Mutating a minibinder against an FeS cluster biogenesis domain

The target was an FeS cluster biogenesis domain-containing protein from Actinomycetota, or possibly one domain of it: MDTDTAVLTVTPKAARKAHALAEKEGRPDAALRLRVVAGGCSGFSYELSFTDAPEPDDHVIEVEGFRVLVDPRSAPIVRGSTLEFNDALLGGGLKVLNPQATHECACGESFSI

The starting design was an 80-residue minibinder: SSAREALIEAVAENADEFADFFDGDMTEENLEKVADQIIAVMAVRGGGPPSDAEIEAVAEELRRDPARIIQEYFLFPPQQ

The two are predicted to dock like this:
């Protein structure tokens, strides 16, 4: 049994896109925080933000020199998920694909487990 | 409305910035759809349709700082 299985897999493209945006905003060393929050028609949603430092008990995923952080409360909810980048001009962007999700809102904005 | 048209114009003026991150031709139809996505996100966050003044403010911000608008409305859109 391997208990070191990643809480979140971050694709290289997602890391590059997030890093590029951080650089354009003048924050080349910022990390991207993924947090699960209450909300939406299905009860949970994801919140993405830039932050300058991990907390001691954050899960840190580093891809191509860019860090993505998942707080301990969010980790079990997102474990096994993939953060990817959808290239579509409309409806695209950074997306979390969570195999634990059993229901997504028709709009694709929320989920339940 | 003239606020929506101002936003469409701001998107068109910054089409290269959108093309840096996304696939898709910046056709006249797609420029309108991009502006309408911004307005839709504003409506979700604000609990109702944004005012003309709010739309014009976002158009002005898009001209000043397109990277921030792309972050806020397209890269980190509300995900629930």
């Amino acid at each position: 049994m391997d208990t070191d299985t990643a809480v979140l897999t971050v694709t290289p493209k997602a890391a590059r896109k997030a890093h590029a945006l951080a650089e354009k905003e003048g924050r080349p060393d910022a990390a991207l925080r993924l947090r699960v929050v209450a909300g939406g028609c299905s009860g949970f949603s994801y919140e993405l933000s830039f932050t300058d430092a991990p907390e001691p008990d954050d899960h840190v995923i580093e891809v191509e020199g860019f860090r993505v952080l998942v707080d301990p409360r969010s980790a079990p909810i997102v474990r096994g998920s993939t953060l990817e980048f959808n290239d579509a001009l409309l409806g695209g962007g950074l997306k979390v694909l969570n195999p634990q999700a059993t229901h997504e809102c028709a709009c694709g904005e929320s989920f339940s487990i | 409305s003239s606020a929506r048209e101002a936003l469409i114009e701001a998107v068109a003026e910054n089409a290269d910035e959108f093309a840096d991150f996304f696939d898709g031709d910046m056709t006249e139809e797609n420029l309108e759809k991009v502006a309408d996505q911004i307005i839709a996100v504003m409506a979700v966050r604000g609990g109702g349709p944004p005012s003309d003044a709010e739309i014009e403010a976002v158009a002005e911000e898009l001209r000043r700082d397109p990277a921030r608008i792309i972050q806020e409305y397209f890269l980190f859109p509300p995900q629930q």

The site took in a target helix bearing K17, A18, L21, K24 and E25, a largely hydrophobic set of strand residues including L32, Y46, L48, F50, F85 and L94, and a loop in which L89 and L90 lead into three glycines. Every structure and outcome here came from computation, and none from measurement. Each candidate was compared with the parent sequence, the best design up to that point, and its mutations were carried forward only if it did better.

The first candidate was D23F+F74V. Binder D23, in a loop, made backbone hydrogen bonds with target D87 and L89 while sitting near the like charge of D87, and binder F74, in helix 4, grazed target L89, G92 and G93. The pair was predicted to make a looser binder than the parent sequence. No reliable pose emerged, and the loss could not be assigned to either mutation.

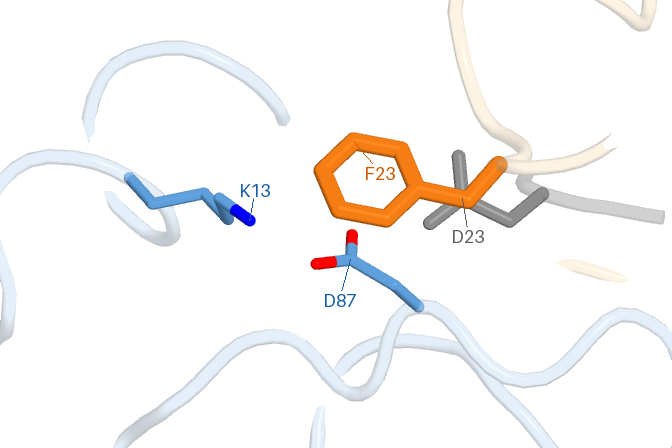
D23F is shown near target K13 and D87, with the old side chain gray, the new one orange and target residues blue. Only one of the repeated predictions is pictured each time, with dashes for its possible hydrogen bonds; the text goes by what most predictions agree on, which may be fewer bonds.

F18L changed a helix 1 residue whose ring lay against target L89. This variant gave a predicted loss of affinity. Its placement was uncertain, but the smaller leucine may have covered L89 less well than the flat ring had.

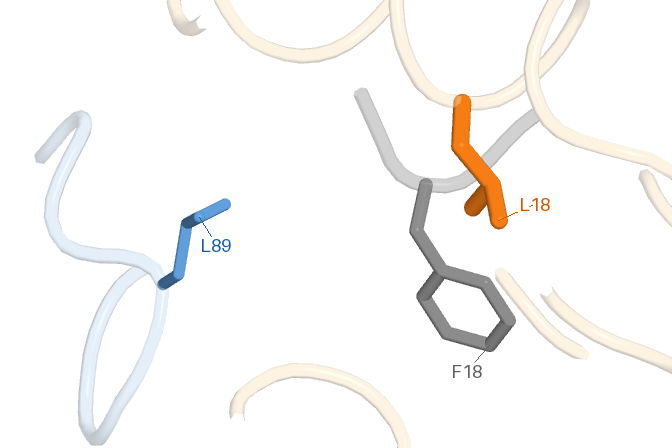
F18L is shown beside target L89.

L75Q altered a helix 4 leucine that rested on target L21 and F85 and shared a backbone hydrogen bond with target L94. For this binder, the mutation was computed to hinder binding severely. There was no dependable complex to inspect. Glutamine has the same backbone groups to offer, so the likelier cost was putting a polar amide among hydrophobic side chains.

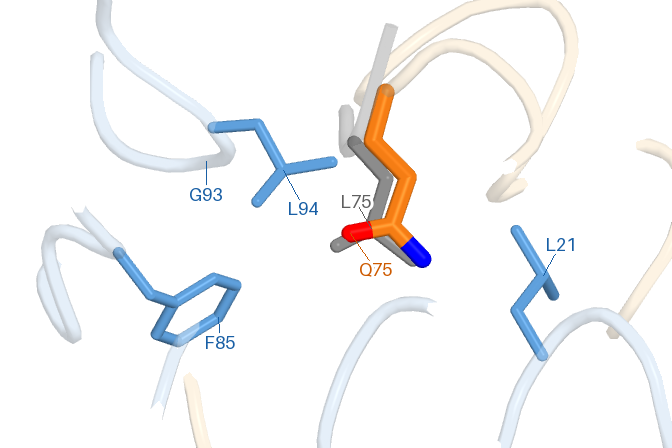
L75Q is laid onto the parent pose, with target L21, F85, G93 and L94.

Q71D+F76W changed binder Q71, which touched target L21 and F50 from helix 4, and binder F76, which reached from the following loop to target L32, L48, S49, F50 and L94. With both mutations, affinity was expected to fall steeply. The binding mode was unresolved. A carboxylate beside nonpolar residues, an oversized indole, or both could have been responsible.

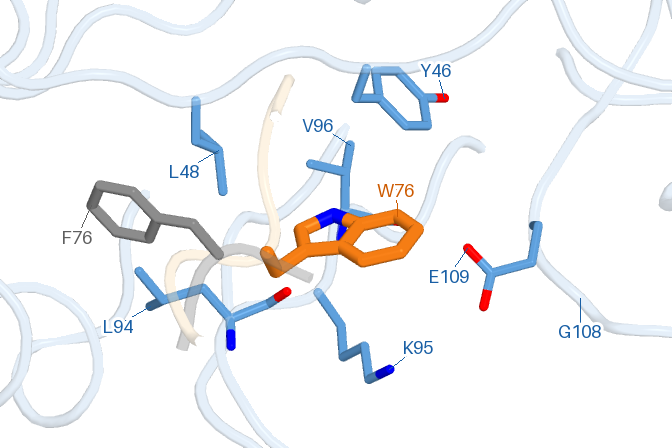
F76W is superimposed on the parent pose, among target residues including Y46, L48, L94 and V96.

F76L+Q80R replaced the same phenylalanine along with the binder's terminal glutamine, which contacted target S45, E109 and S110 and made a backbone hydrogen bond with E109. The modelled result was a looser binder, with no well-defined pose. Leucine may have filled the hydrophobic patch less completely, though its effect could not be separated from that of the arginine.

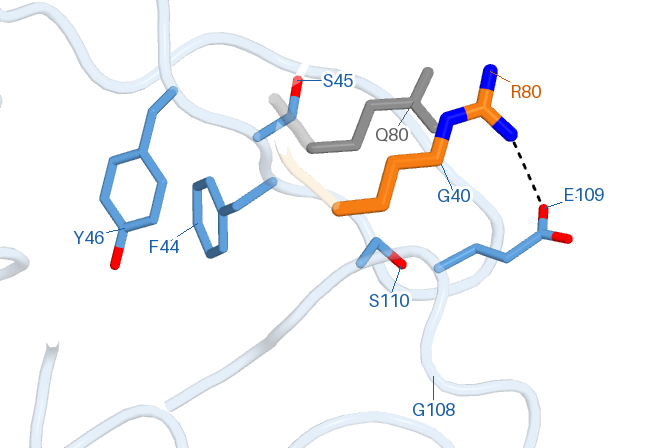
Q80R is shown with target residues including F44, S45, Y46, E109 and S110.

N30Y put a large aromatic group into helix 2, where asparagine had only brushed target L89 and L90. The variant showed a predicted affinity loss and could not be placed with confidence. Tyrosine may have been too bulky there, but the faint original contacts explained little.

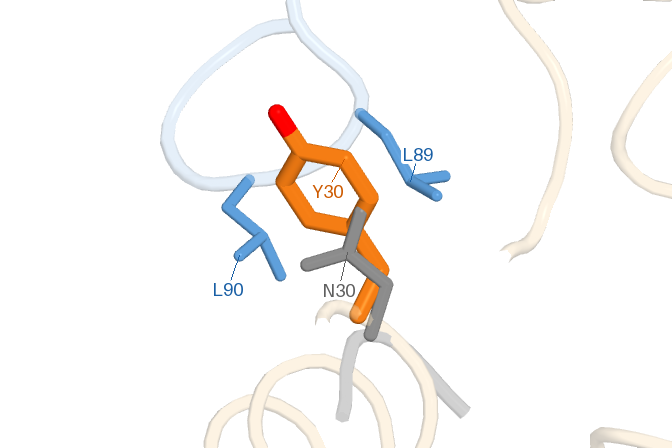
N30Y is shown next to target L89 and L90.

F22H changed a helix 1 phenylalanine that lay across target F85, D87, A88 and L89. For this binder, it was predicted to help binding greatly, and the candidate became the parent sequence. H22 itself touched only target L89, but its neighbours rearranged. Binder F21 left target K24 and met target F85, binder K33 reached target L89, and binder F18 lost its contact with that leucine. Binder D23 gave up its backbone hydrogen bond with target D87 and formed a salt bridge with target K17. The smaller, more polar ring perhaps let this whole stretch seat better, even though the mutated residue touched less of the target.

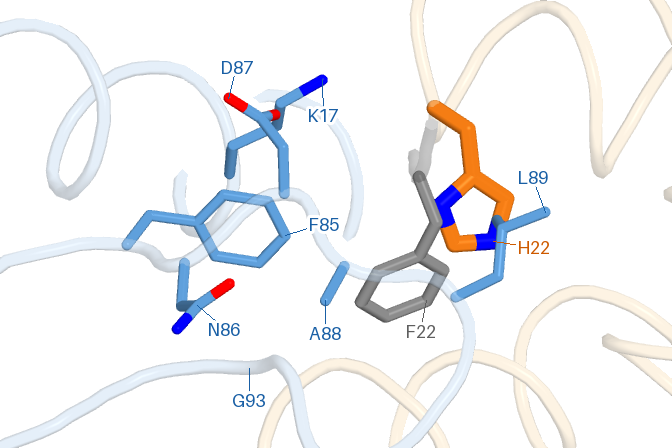
F22H is shown with target residues including K17, F85, D87, A88 and L89.

Q79S shortened a residue in the binder's tail that, in the new parent sequence, just skimmed target G108 and E109. With serine there, affinity was expected to drop sharply. No trustworthy pose was obtained, and such light contacts did not account for so large an effect.

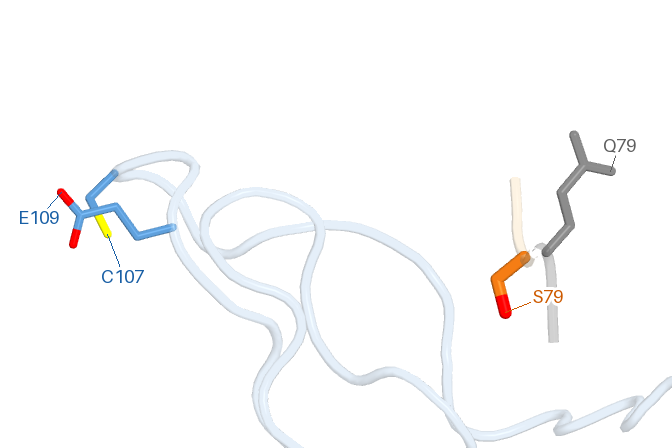
Q79S is shown near target C107 and E109.

K33E reversed the charge of a helix 2 lysine that leaned on target L89 and L90. It was predicted to make the binder looser than the parent sequence. E33 kept the L89 contact but lost L90, and binder D23 again came close to the like charge of target D87. Lysine's long methylene chain had probably served as a hydrophobic surface, which the shorter glutamate supplied less well.

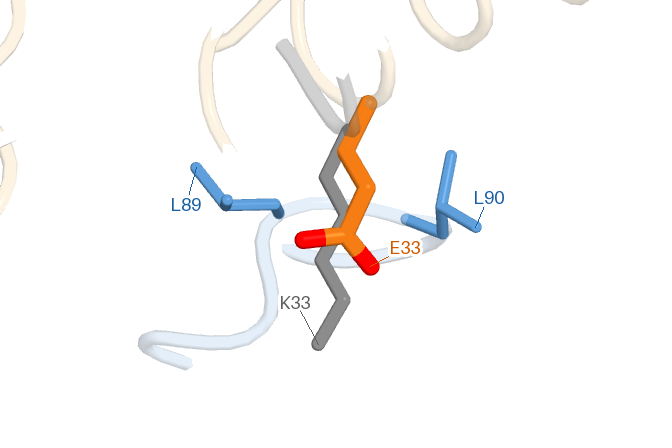
K33E is shown against target L89 and L90.

P77H replaced a proline in the binder's terminal loop that sat against target G93. This variant brought a large predicted loss of affinity, and its position on the target was uncertain. Proline restricts the backbone, so it may have held the adjacent binder residues L75 and F76 in place, besides fitting compactly against the glycine.

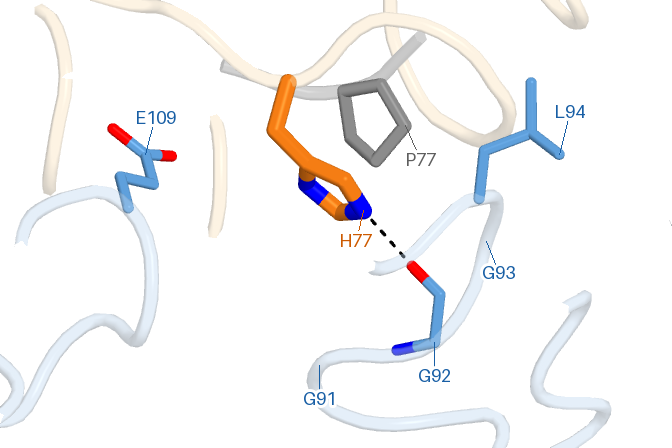
P77H is shown with target G91, G92, G93, L94 and E109.

N30Q added one methylene to the helix 2 asparagine, which by now rested on target L89. The mutation was computed to hinder binding strongly, leaving no reliable structure. Both tyrosine and glutamine had now fared worse than asparagine, suggesting that this position depended on a short side chain or on the exact placement of its amide.

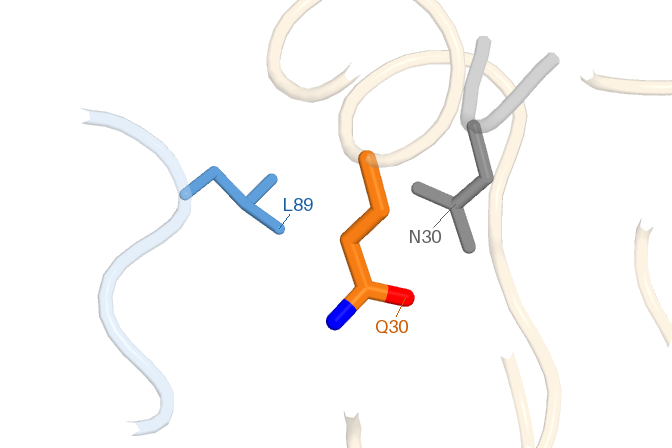
N30Q is shown beside target L89.

L75S changed a binder leucine that, in this parent sequence, was surrounded by target K17, A18, L21, F50, F85 and L94 and still made its backbone hydrogen bond with L94. With this mutation, affinity was expected to fall a long way. The model did not settle on a pose. Serine would presumably leave the pocket underfilled and, like glutamine before it, offer a polar group to mostly nonpolar walls.

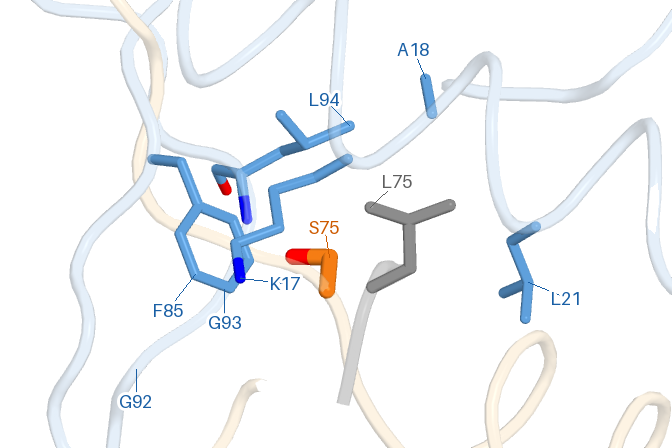
L75S is laid onto the parent pose, among target residues including K17, A18, L21, F85 and L94.

G24I added a branched side chain in the loop after helix 1, where glycine had made no consistent contact with the target. It was predicted to make a tighter binder and joined F22H in the parent sequence. The isoleucine had no persistent target contact in this candidate either, so direct contacts did not explain the gain. One possibility is that replacing glycine narrowed the range of shapes the loop could take.

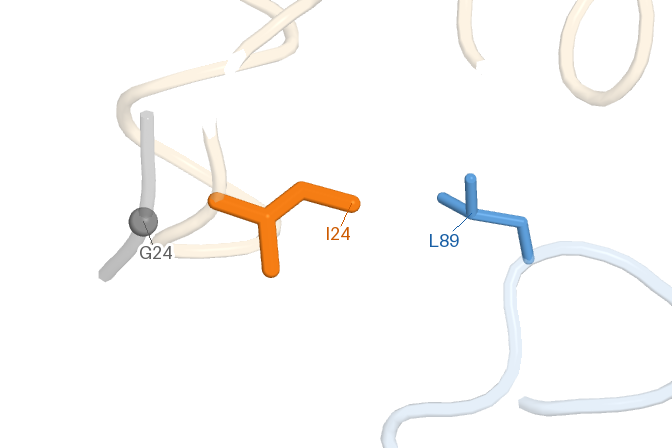
G24I is shown with target L89.

F76R+Q79S changed the binder ring that lay on target L32, L48, S49, F50 and L94, together with the tail glutamine, then resting on target Y46. The variant suffered a large predicted affinity loss, and its binding geometry was unclear. Burying arginine's charge in that patch would probably be costly, but Q79S alone had already been very damaging in an earlier parent sequence, so the arginine's share was unknown.

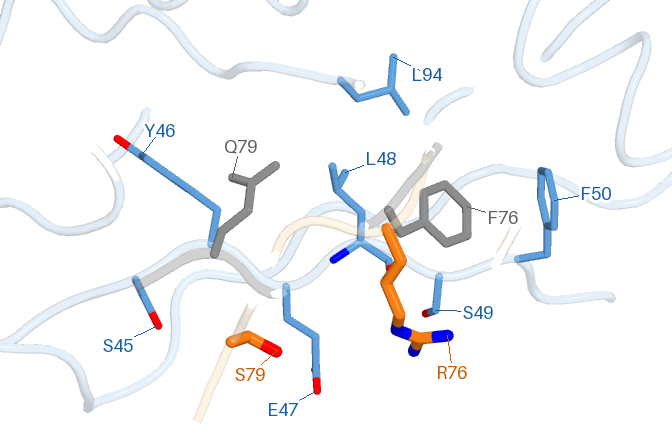
F76R+Q79S is superimposed on the parent pose, with target residues including Y46, L48, S49, F50 and L94.

D23Q+K33L removed two binder charges, the aspartate that formed a salt bridge with target K17 and the lysine that lay on target L89 and L90. Together they were predicted to help binding, and both passed into the parent sequence. Q23 made only glancing contact with K17, while L33 held on to both target leucines. A nonpolar side chain plausibly suited that surface, consistent with the K33E result, but neither mutation was tested alone and the gain belonged to the pair.

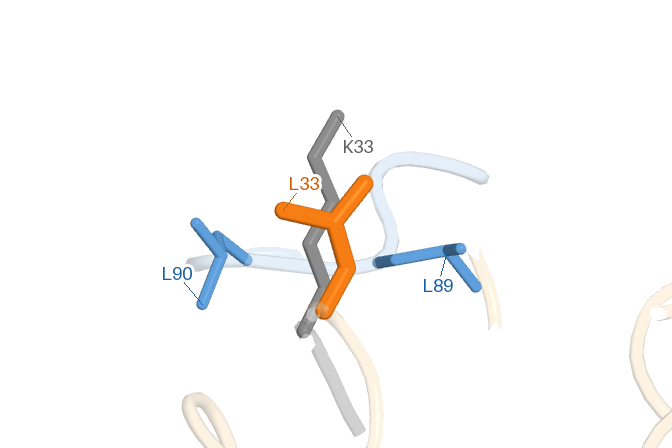
K33L is shown against target L89 and L90.

Q71K introduced a positive charge in helix 4, where glutamine touched target L21, E25 and F50. With lysine there, affinity was expected to hold about steady, and the parent sequence was retained. K71 kept those contacts and added a salt bridge with target E25, while binder F21 picked up target L21. The new ion pair may have done little more than repay the cost of taking water away from its charges.

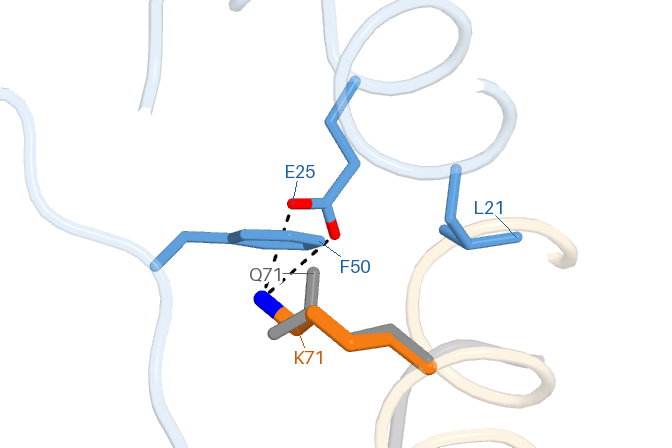
Q71K is shown with target L21, E25 and F50.

F76V placed a small, branched side chain where the binder's phenylalanine had spanned target L32, L48, S49, F50 and L94. It was predicted to make a much looser binder, for which no convincing pose was found. This mutation isolated position 76 and suggested that hydrophobicity was not enough there, since valine lacks the reach and broad face of the ring.

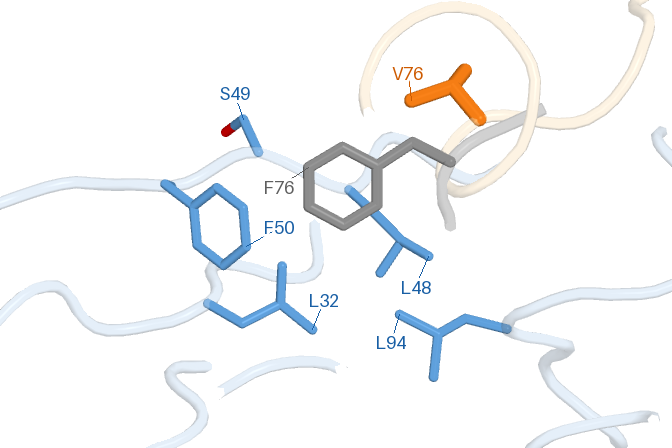
F76V is shown among target L32, L48, S49, F50 and L94.

Q71I made the binder residue facing target L21, E25 and F50 nonpolar. The variant came out roughly level in predicted affinity and was not carried forward. I71 touched the same target residues. Elsewhere, binder F21 gained target L21, binder L75 lost target F85, and binder D65 approached the like charge of target E25. These shifts may have cancelled, and the similar showing of glutamine, lysine and isoleucine suggested a fairly tolerant position.

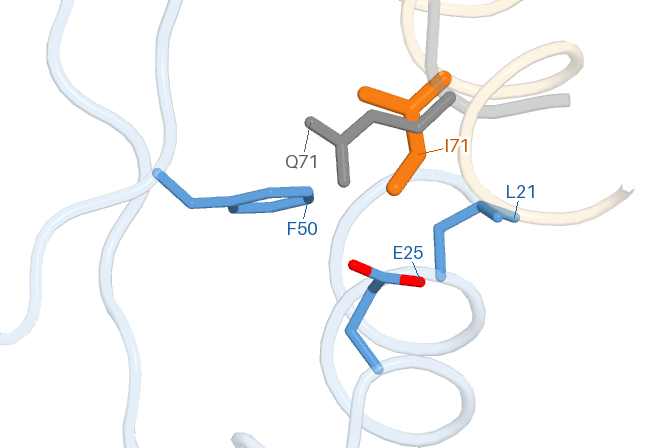
Q71I is shown beside target L21, E25 and F50.

The best design overall carried F22H+D23Q+G24I+K33L, had a confidently modelled interface, and was predicted to bind far better than the starting design: SSAREALIEAVAENADEFADFHQIDMTEENLELVADQIIAVMAVRGGGPPSDAEIEAVAEELRRDPARIIQEYFLFPPQQ

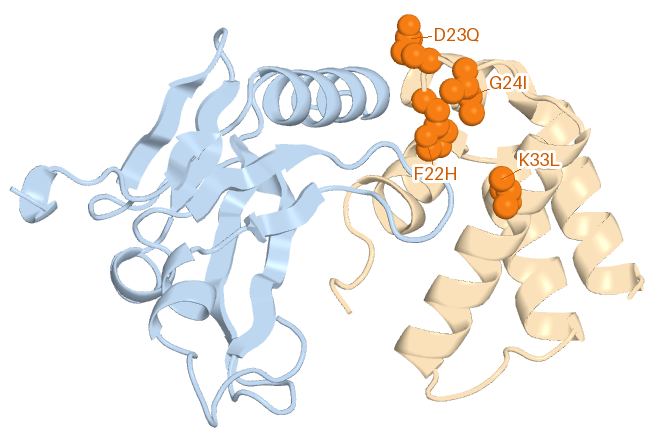
The whole final complex is shown with the target pale blue, the binder pale orange and the side chains that differ from the start as orange spheres.

Against this target, the predictions favored two hydrophobic anchors. One was leucine at binder position 75, seated among target A18, L21, F50, F85 and L94 and hydrogen bonded through its backbone to L94. The other was phenylalanine at 76, spread over target L32, L48, F50 and L94. Just beyond them, the binder was best left with proline at 77 and glutamine at 79, which in the final model lay on target Y46 and K95 and hydrogen bonded to the backbone of target V96.

The predictions also favored a close-fitting cluster around target L89, formed in the final model by binder H22, N30, L33, V34 and, by that stage, I24. Histidine was preferred to phenylalanine at 22, isoleucine to glycine at 24, and asparagine to the larger residues tried at 30, while leucine at 33 was favored together with glutamine at 23. Binder E17 and D20 formed salt bridges with target K24, binder F21 met target K17 and F85, and binder Q37 hydrogen bonded to the backbone of target G91, although none of these binder positions was tested by mutation.

The changes to avoid, as far as the predictions went, were polar residues at binder position 75, valine at 76, histidine at 77, serine at 79, tyrosine or glutamine at 30, glutamate at 33 and, in the starting design, leucine at 18. Every paired change that removed binder F76 was also disfavored. Position 71 accepted glutamine, lysine or isoleucine about equally, and an extra salt bridge there brought no clear predicted gain.